Target, holin from Paniceae (possibly one domain of it): MEQKGHGDEDKEDIYQRLSRKVDMISDGIDEQSRLLKQLKAQIIENKKNAGVIDLTPWVVSISGSFLLFALYNYVQH

Starting design, a 71-residue minibinder: NNPPEAGLSEAAVLEIKEETANILLDMPDYLNMKINEVRMYIKSGDYDEAEELADEVESMLEGVKEGRAAL

The predicted pose of the binder on its target:
């Protein structure tokens, strides 16, 4: 039942709203960092299980990065 | 001319995915730095700037989510 700033002092309300929004965004950043690290670790493990690809990584990395970049640029309308 | 055949092996796909993940992994540190700027604006009472920058960070975070989901 505690009313913050009886008299509707809106500066404290804005401060609290922005602080909550920022905390939610910060939690989201941390979660995506964790998920990305997990995903990369799984990719590396899958590469080791494939076992035979040492000869192609240089060519594939250049080609793959180019393709993804070109696709994203094309889709932008 | 003729599109490349589907000559991408499973190993080649994994290399592309790893490279893409590396690119996305550069974003969290950058976004955290921007969030610290938002916190500074809040402490300074610059609420319009704080909200504008927070919205920008949120938009970039959604892009990171979409890029990860594509992997």
């Amino acid at each position: 039942m505690e009313q913050k700033g009886h008299g509707d002092e809106d500066k404290e309300d804005i401060y609290q709203r922005l602080s909550r929004k920022v905390d939610m965004i910060s939690d989201g950043i941390d979660e995506q960092s964790r998920l990305l690290k997990q995903l990369k670790a799984q990719i590396i493990e899958n590469k080791k299980n494939a076992g035979v690809i040492d000869l192609t990584p240089w060519v594939v990395s250049i080609s793959g990065s180019f393709l993804l970049f070109a696709l994203y640029n094309y889709v932008q309308h | 001319n003729n599109p490349p055949e589907a000559g991408l092996s499973e190993a080649a796909v994994l290399e592309i995915k790893e490279e893409t993940a590396n690119i996305l992994l550069d974003m969290p540190d950058y976004l955290n730095m921007k969030i610290n700027e938002v916190r500074m604006y809040i402490k300074s009472g610059d609420y319009d700037e704080a909200e504008e920058l927070a919205d920008e960070v949120e938009s970039m975070l959604e892009g990171v989510k979409e890029g990860r989901a594509a992997l």

The site ran along a helical face of the target, from Ile14 to Lys47. Hydrophobic residues such as Leu18, Val22, Ile25, Ile29, Leu36 and Ile43 formed a stripe bordered by charged and polar side chains, and the binder laid two helices against it. All structures and outcomes here were computed rather than measured. Every edit was made to the binder, each time in the working design, meaning the best one so far.

## Mutant 1: Ile35 to Trp

Ile35, in the binder's first helix, rested against target Val22 and Ile25. As a result of changing it to Trp, a great deal of predicted affinity was lost. The mutant could not be placed on the target with confidence. The large indole ring probably did not fit where the helices met closely.

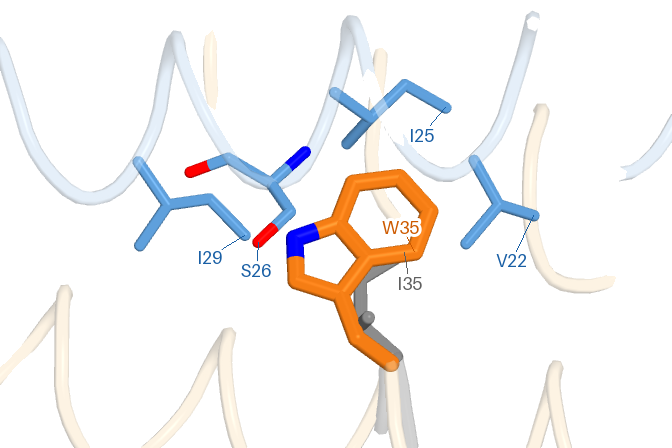
Ile35 to Trp, overlaid on the earlier pose near target Val22, Ile25, Ser26 and Ile29, with the old side chain gray, the new one orange and target residues blue. The close-ups each come from a single predicted structure, whose polar contacts are dashed; a bond that most other predictions lack is treated as absent in the text.

## Mutant 2: Lys65 to Pro

Lys65, in the second helix, lay against target Gln32. Replacing it with Pro was highly unfavorable for predicted binding. No reliable binding arrangement emerged. Proline lacks the backbone hydrogen that helical hydrogen bonding needs, so it may have distorted the helix besides removing a contact.

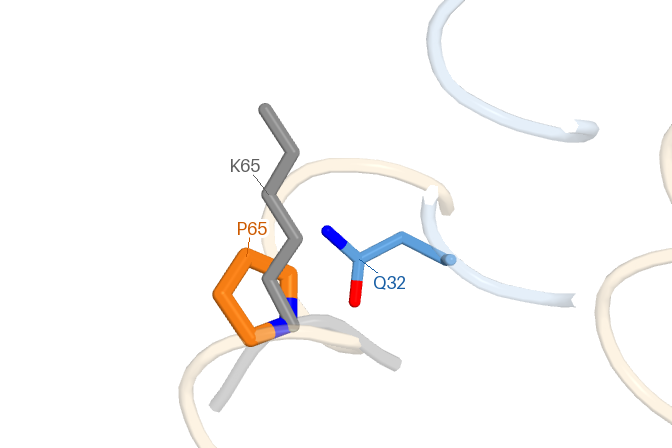
Lys65 to Pro, overlaid on the earlier pose beside target Gln32.

## Mutant 3: Glu18 to Val

Glu18, in the first helix, formed a salt bridge with target Lys47. Predicted affinity following its change to Val turned out much lower. Val18 touched target Ile43 and binder Ala21 met target Lys40, but the Lys47 bridge was gone, as was one between binder Glu51 and target Arg17. The added packing apparently could not replace the charge pairing.

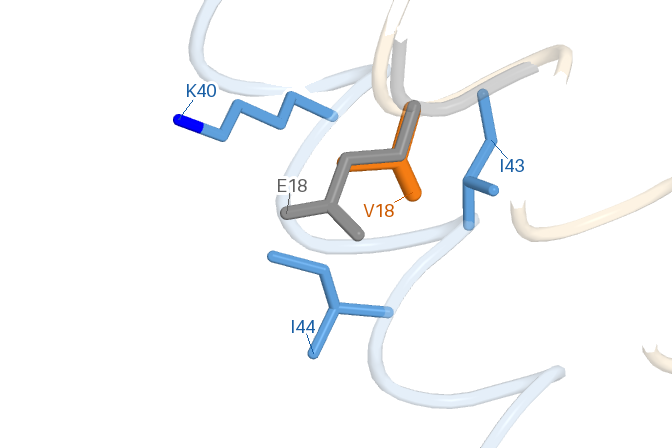
Glu18 to Val in the new pose, with target Lys40, Ile43 and Ile44.

## Mutant 4: Pro4 to Ser and Ile16 to Met

Neither Pro4, in the opening loop, nor Ile16, in the first helix, had a stable target contact. With Ser and Met in their places, predicted affinity was essentially neither gained nor lost, and the starting design was retained. Neither new residue engaged the target, although binder Ala11 now reached target Val52. Both positions seemed peripheral.

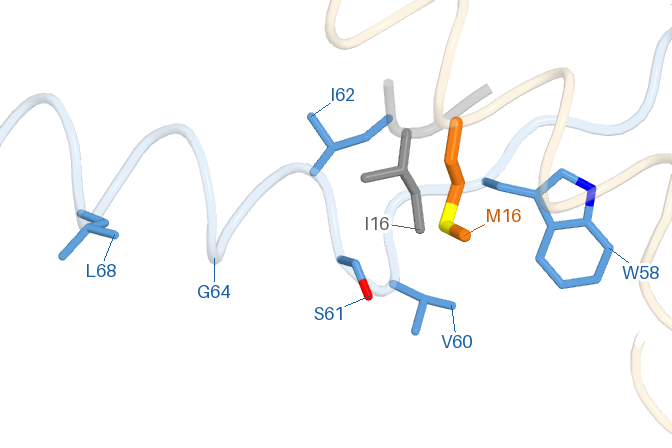
Ile16 to Met, with target residues including Trp58, Val60 and Ile62.

## Mutant 5: Asn32 to Gly

Asn32, in the first helix, only grazed target Ser26, Ile29 and Asp30. The edit to Gly was unfavorable for modelled binding. Gly32 kept just a faint touch on target Ile29. Such marginal contacts explained little, and glycine's flexibility may instead have weakened the helix.

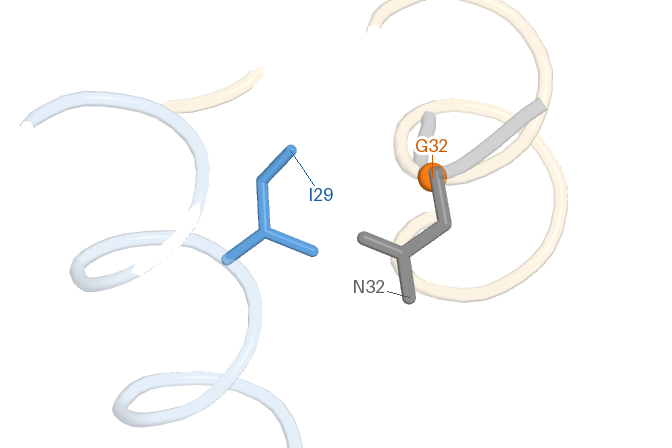
Asn32 to Gly in the new pose, beside target Ile29.

## Mutant 6: Arg68 to Leu

Arg68, late in the second helix, hydrogen-bonded to target Gln32 and leaned on Leu35 and Leu36. Computed affinity after the change to Leu came out lower. The binder took a different pose, with Leu68 against target Val22, Ile25 and Ser26. Arginine's long stem and polar tip may have helped set the binder's position along the stripe.

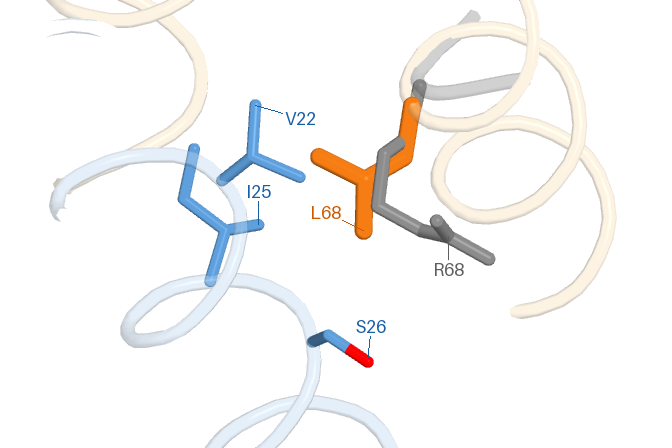
Arg68 to Leu in the new pose, with target Val22, Ile25 and Ser26.

## Mutant 7: Glu19 to Gln and Tyr47 to Phe

Glu19, in the first helix, had no lasting target contact, while Tyr47, in the second, sat against target Ile14, Tyr15 and Leu18. As a result of the edits to Gln and Phe, predicted affinity was gained, and this became the working design. Gln19 touched target Val60, and Phe47 kept the tyrosine's partners while adding target Lys11. Dropping the hydroxyl may have suited this hydrophobic patch, or removing a charge may have helped. Neither edit was tested alone.

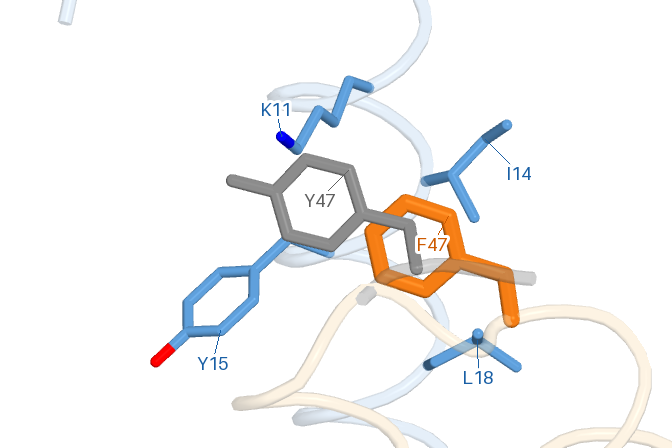
Tyr47 to Phe, with target Lys11, Ile14, Tyr15 and Leu18.

## Mutant 8: Arg39 to Tyr

Arg39, in the first helix, touched target Val22 and made a salt bridge with Asp23. Substituting Tyr was predicted to be unfavorable for binding. Tyr39 still met Val22 and hydrogen-bonded to Asp23, and binder Ile35 picked up target Ile29. A neutral hydroxyl was probably a poorer partner for the aspartate than a positive charge.

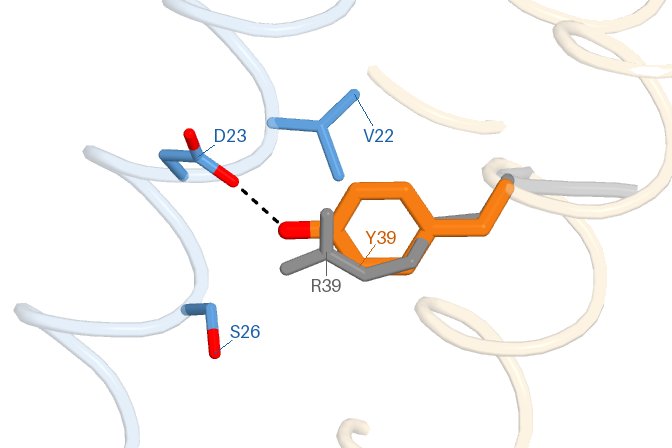
Arg39 to Tyr in the new pose, with target Val22, Asp23 and Ser26.

## Mutant 9: Ile16 to Met

In the working design, Ile16 of the first helix now contacted target Val59. Predicted affinity following its change to Met was about unchanged, and the edit was not kept. Met16 held no consistent contact, which suggested that the touch on Val59 contributed little.

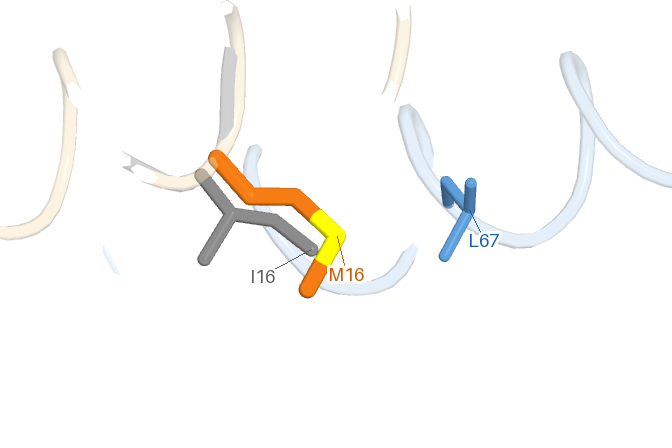
Ile16 to Met in the new pose, with target Leu67.

## Mutant 10: Leu61 to Gln

Leu61, in the second helix, nestled against target Gly28, Ile29 and Gln32. With Gln in its place, much of the computed affinity was lost. The pose shifted: Gln61 stayed on Gly28 and Ile29 and hydrogen-bonded to the Gly28 backbone but left Gln32, while binder Ile35 reached target Ile29. The hollow over the glycine likely suited a nonpolar side chain better than an amide, which is costly to bury.

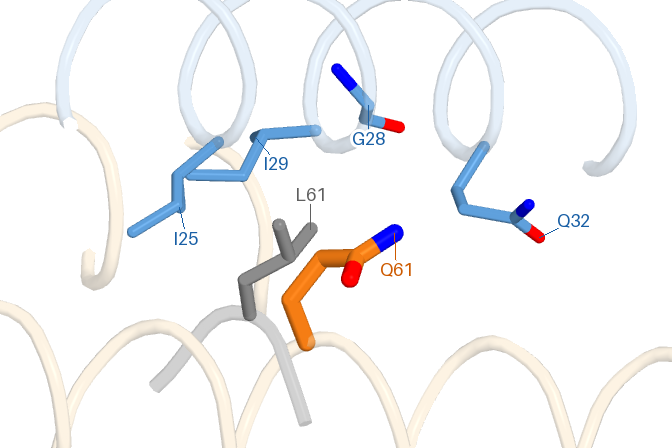
Leu61 to Gln, with target Ile25, Gly28, Ile29 and Gln32.

## Mutant 11: Lys17 to Val and Leu71 to His

Lys17, in the first helix, lay on target Ile43, and the terminal Leu71 on target Leu39. Changing them to Val and His was strongly unfavorable for predicted binding. In a shifted pose, Val17 touched target Ile43, Trp58 and Val59, and His71 moved to target Trp58 and Ile62. Binder Pro28 gained target Leu36, while binder Leu14 lost target Asn46. Losing the leucine pairing or placing valine in a helix could each have contributed.

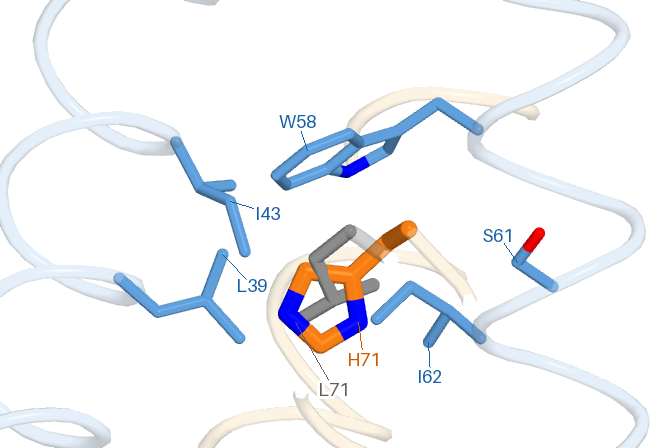
Leu71 to His, with target Leu39, Ile43, Trp58, Ser61 and Ile62.

## Mutant 12: Pro28 to Trp

Pro28, midway along the first helix, touched target Ser33. Modelled affinity following the edit to Trp turned out far lower. The complex had no dependable pose from which to read contacts. Tryptophan was plausibly too bulky for this central spot.

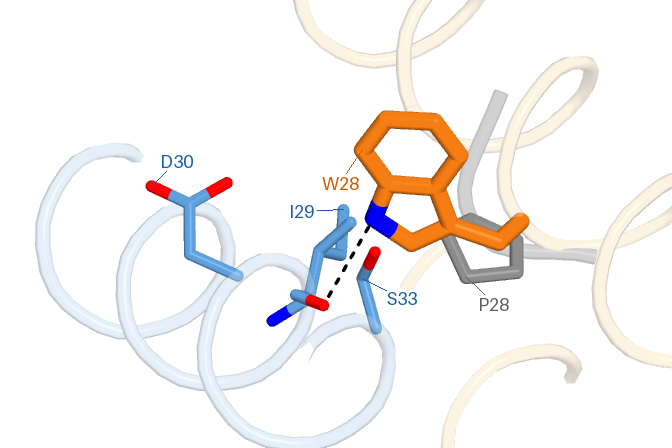
Pro28 to Trp, with target Ile29, Asp30 and Ser33.

## Mutant 13: Asn1 to Tyr and Ala21 to Trp

Asn1, at the binder's tip, had no regular target partner, and Ala21, in the first helix, just brushed target Lys40 and Ile43. As a result of the edits to Tyr and Trp, predicted affinity fell sharply. Tyr1 stayed unengaged. Trp21 contacted target Leu36, Leu39, Lys40 and Ile43 and hydrogen-bonded to the Leu36 backbone. Binder Glu58 and Val64 gained target Lys21 and Gln32, respectively. However, binder Leu14 and Glu15 lost target Lys47, and binder Lys17 lost Ile43, as though the ring had wedged that end of the helix away. Its effect was not isolated.

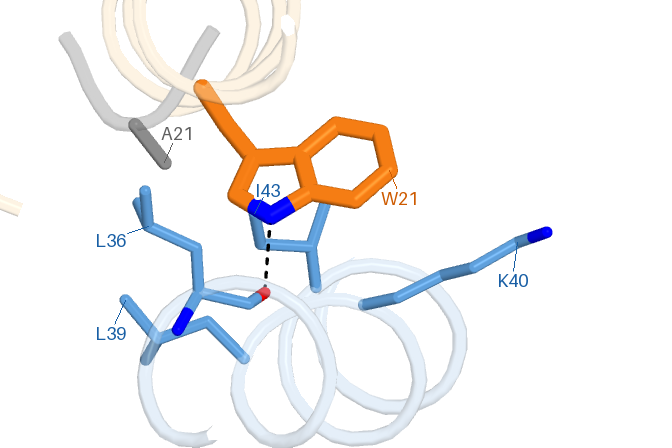
Ala21 to Trp, with target Leu36, Leu39, Lys40 and Ile43.

## Mutant 14: Pro4 to Ser and Ala11 to Pro

Loop residue Pro4 made no persistent contact, while Ala11, early in the first helix, touched target Val52. The edits to Ser and Pro had no appreciable effect on predicted binding and were set aside. Neither new residue held the target. The Val52 contact appeared dispensable, and proline is often tolerated near the start of a helix.

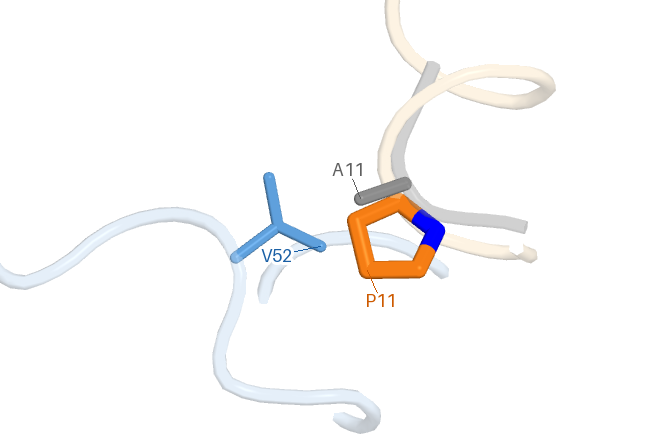
Ala11 to Pro, with target Val52.

## Mutant 15: Pro28 to Leu

Pro28 of the first helix still rested on target Ser33. Predicted affinity following its change to Leu turned out higher, and the edit joined the working design. Leu28 spanned target Ile29, Gln32 and Ser33, while binder Leu25 traded target Lys40 for Ser33. Leucine probably filled space that proline left open, without tryptophan's bulk. A more regular helix could not be the whole reason, since Trp had also removed the proline.

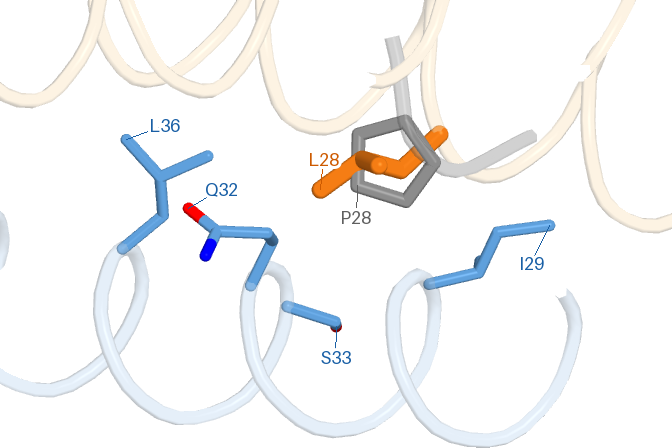
Pro28 to Leu, with target Ile29, Gln32, Ser33 and Leu36.

## Mutant 16: Asn2 to Pro and Ile42 to Val

Asn2, in the opening loop, had no settled contact, and Ile42, late in the first helix, met target Tyr15, Leu18 and Val22. With Pro and Val substituted, computed affinity was neither clearly gained nor lost, so the working design stood. The pose shifted, Pro2 remained free, and Val42 kept Tyr15 and Leu18 but lost Val22. The shorter hydrophobic side chain apparently sufficed.

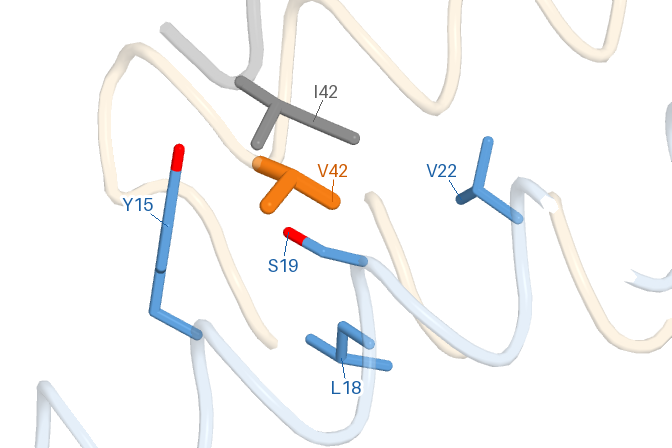
Ile42 to Val, with target Tyr15, Leu18, Ser19 and Val22.

## Mutant 17: Ala6 to His and Met27 to Val

Ala6, in the opening loop, lacked a stable contact, and Met27, in the first helix, only skimmed target Ala70. The edits to His and Val had practically no effect on modelled binding and were not carried forward. Neither new side chain engaged the target, consistent with both lying outside the main interface.

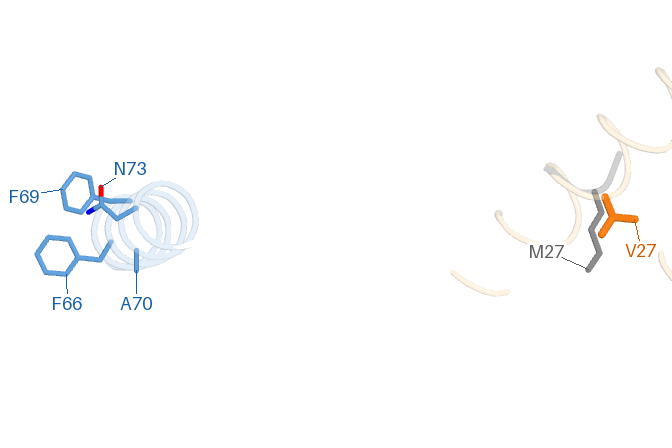
Met27 to Val, with target Phe66, Phe69, Ala70 and Asn73.

## The final design

The best design was mutant 15, carrying Glu19 to Gln, Pro28 to Leu and Tyr47 to Phe: NNPPEAGLSEAAVLEIKEQTANILLDMLDYLNMKINEVRMYIKSGDFDEAEELADEVESMLEGVKEGRAAL

Its predicted binding was far better than the starting design's, and its interface was modelled with confidence. Binder Ile23 also touched target Phe66. The earlier contacts of Gln19 with target Val60 and Phe47 with target Lys11 did not persist.

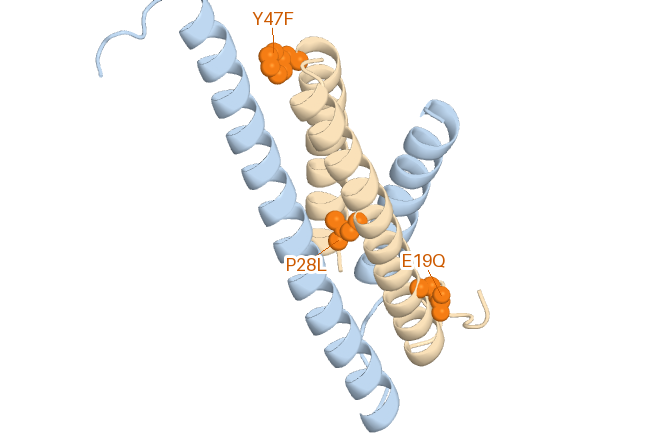
The whole final complex, with the target pale blue, the binder pale orange and side chains that differ from the start as orange spheres.

## What this target wanted

The predictions favored nonpolar side chains along the target's hydrophobic stripe. Binder Phe47 and Ile42 covered target Tyr15 and Leu18, with Val tolerated at binder position 42. Binder Ile35, Leu28 and Leu61 gathered around target Ile29, where medium-sized aliphatic residues fared best. Binder Leu24, Leu25 and Leu71 continued the packing toward target Leu36 and Leu39, although none was tested alone.

Along the borders, the predictions favored complementary polar groups: binder Glu18 for target Lys47, binder Arg39 for target Asp23, and binder Arg68 for target Gln32. They disfavored removing those pairings, putting Trp at binder position 28 or 35 and probably 21, burying an amide at 61, or introducing helix breakers at 32 and 65. Paired or single edits at binder positions 2, 4, 6, 11, 16 and 27 mattered little, and new contacts were no guarantee of better predicted binding when established ones were lost.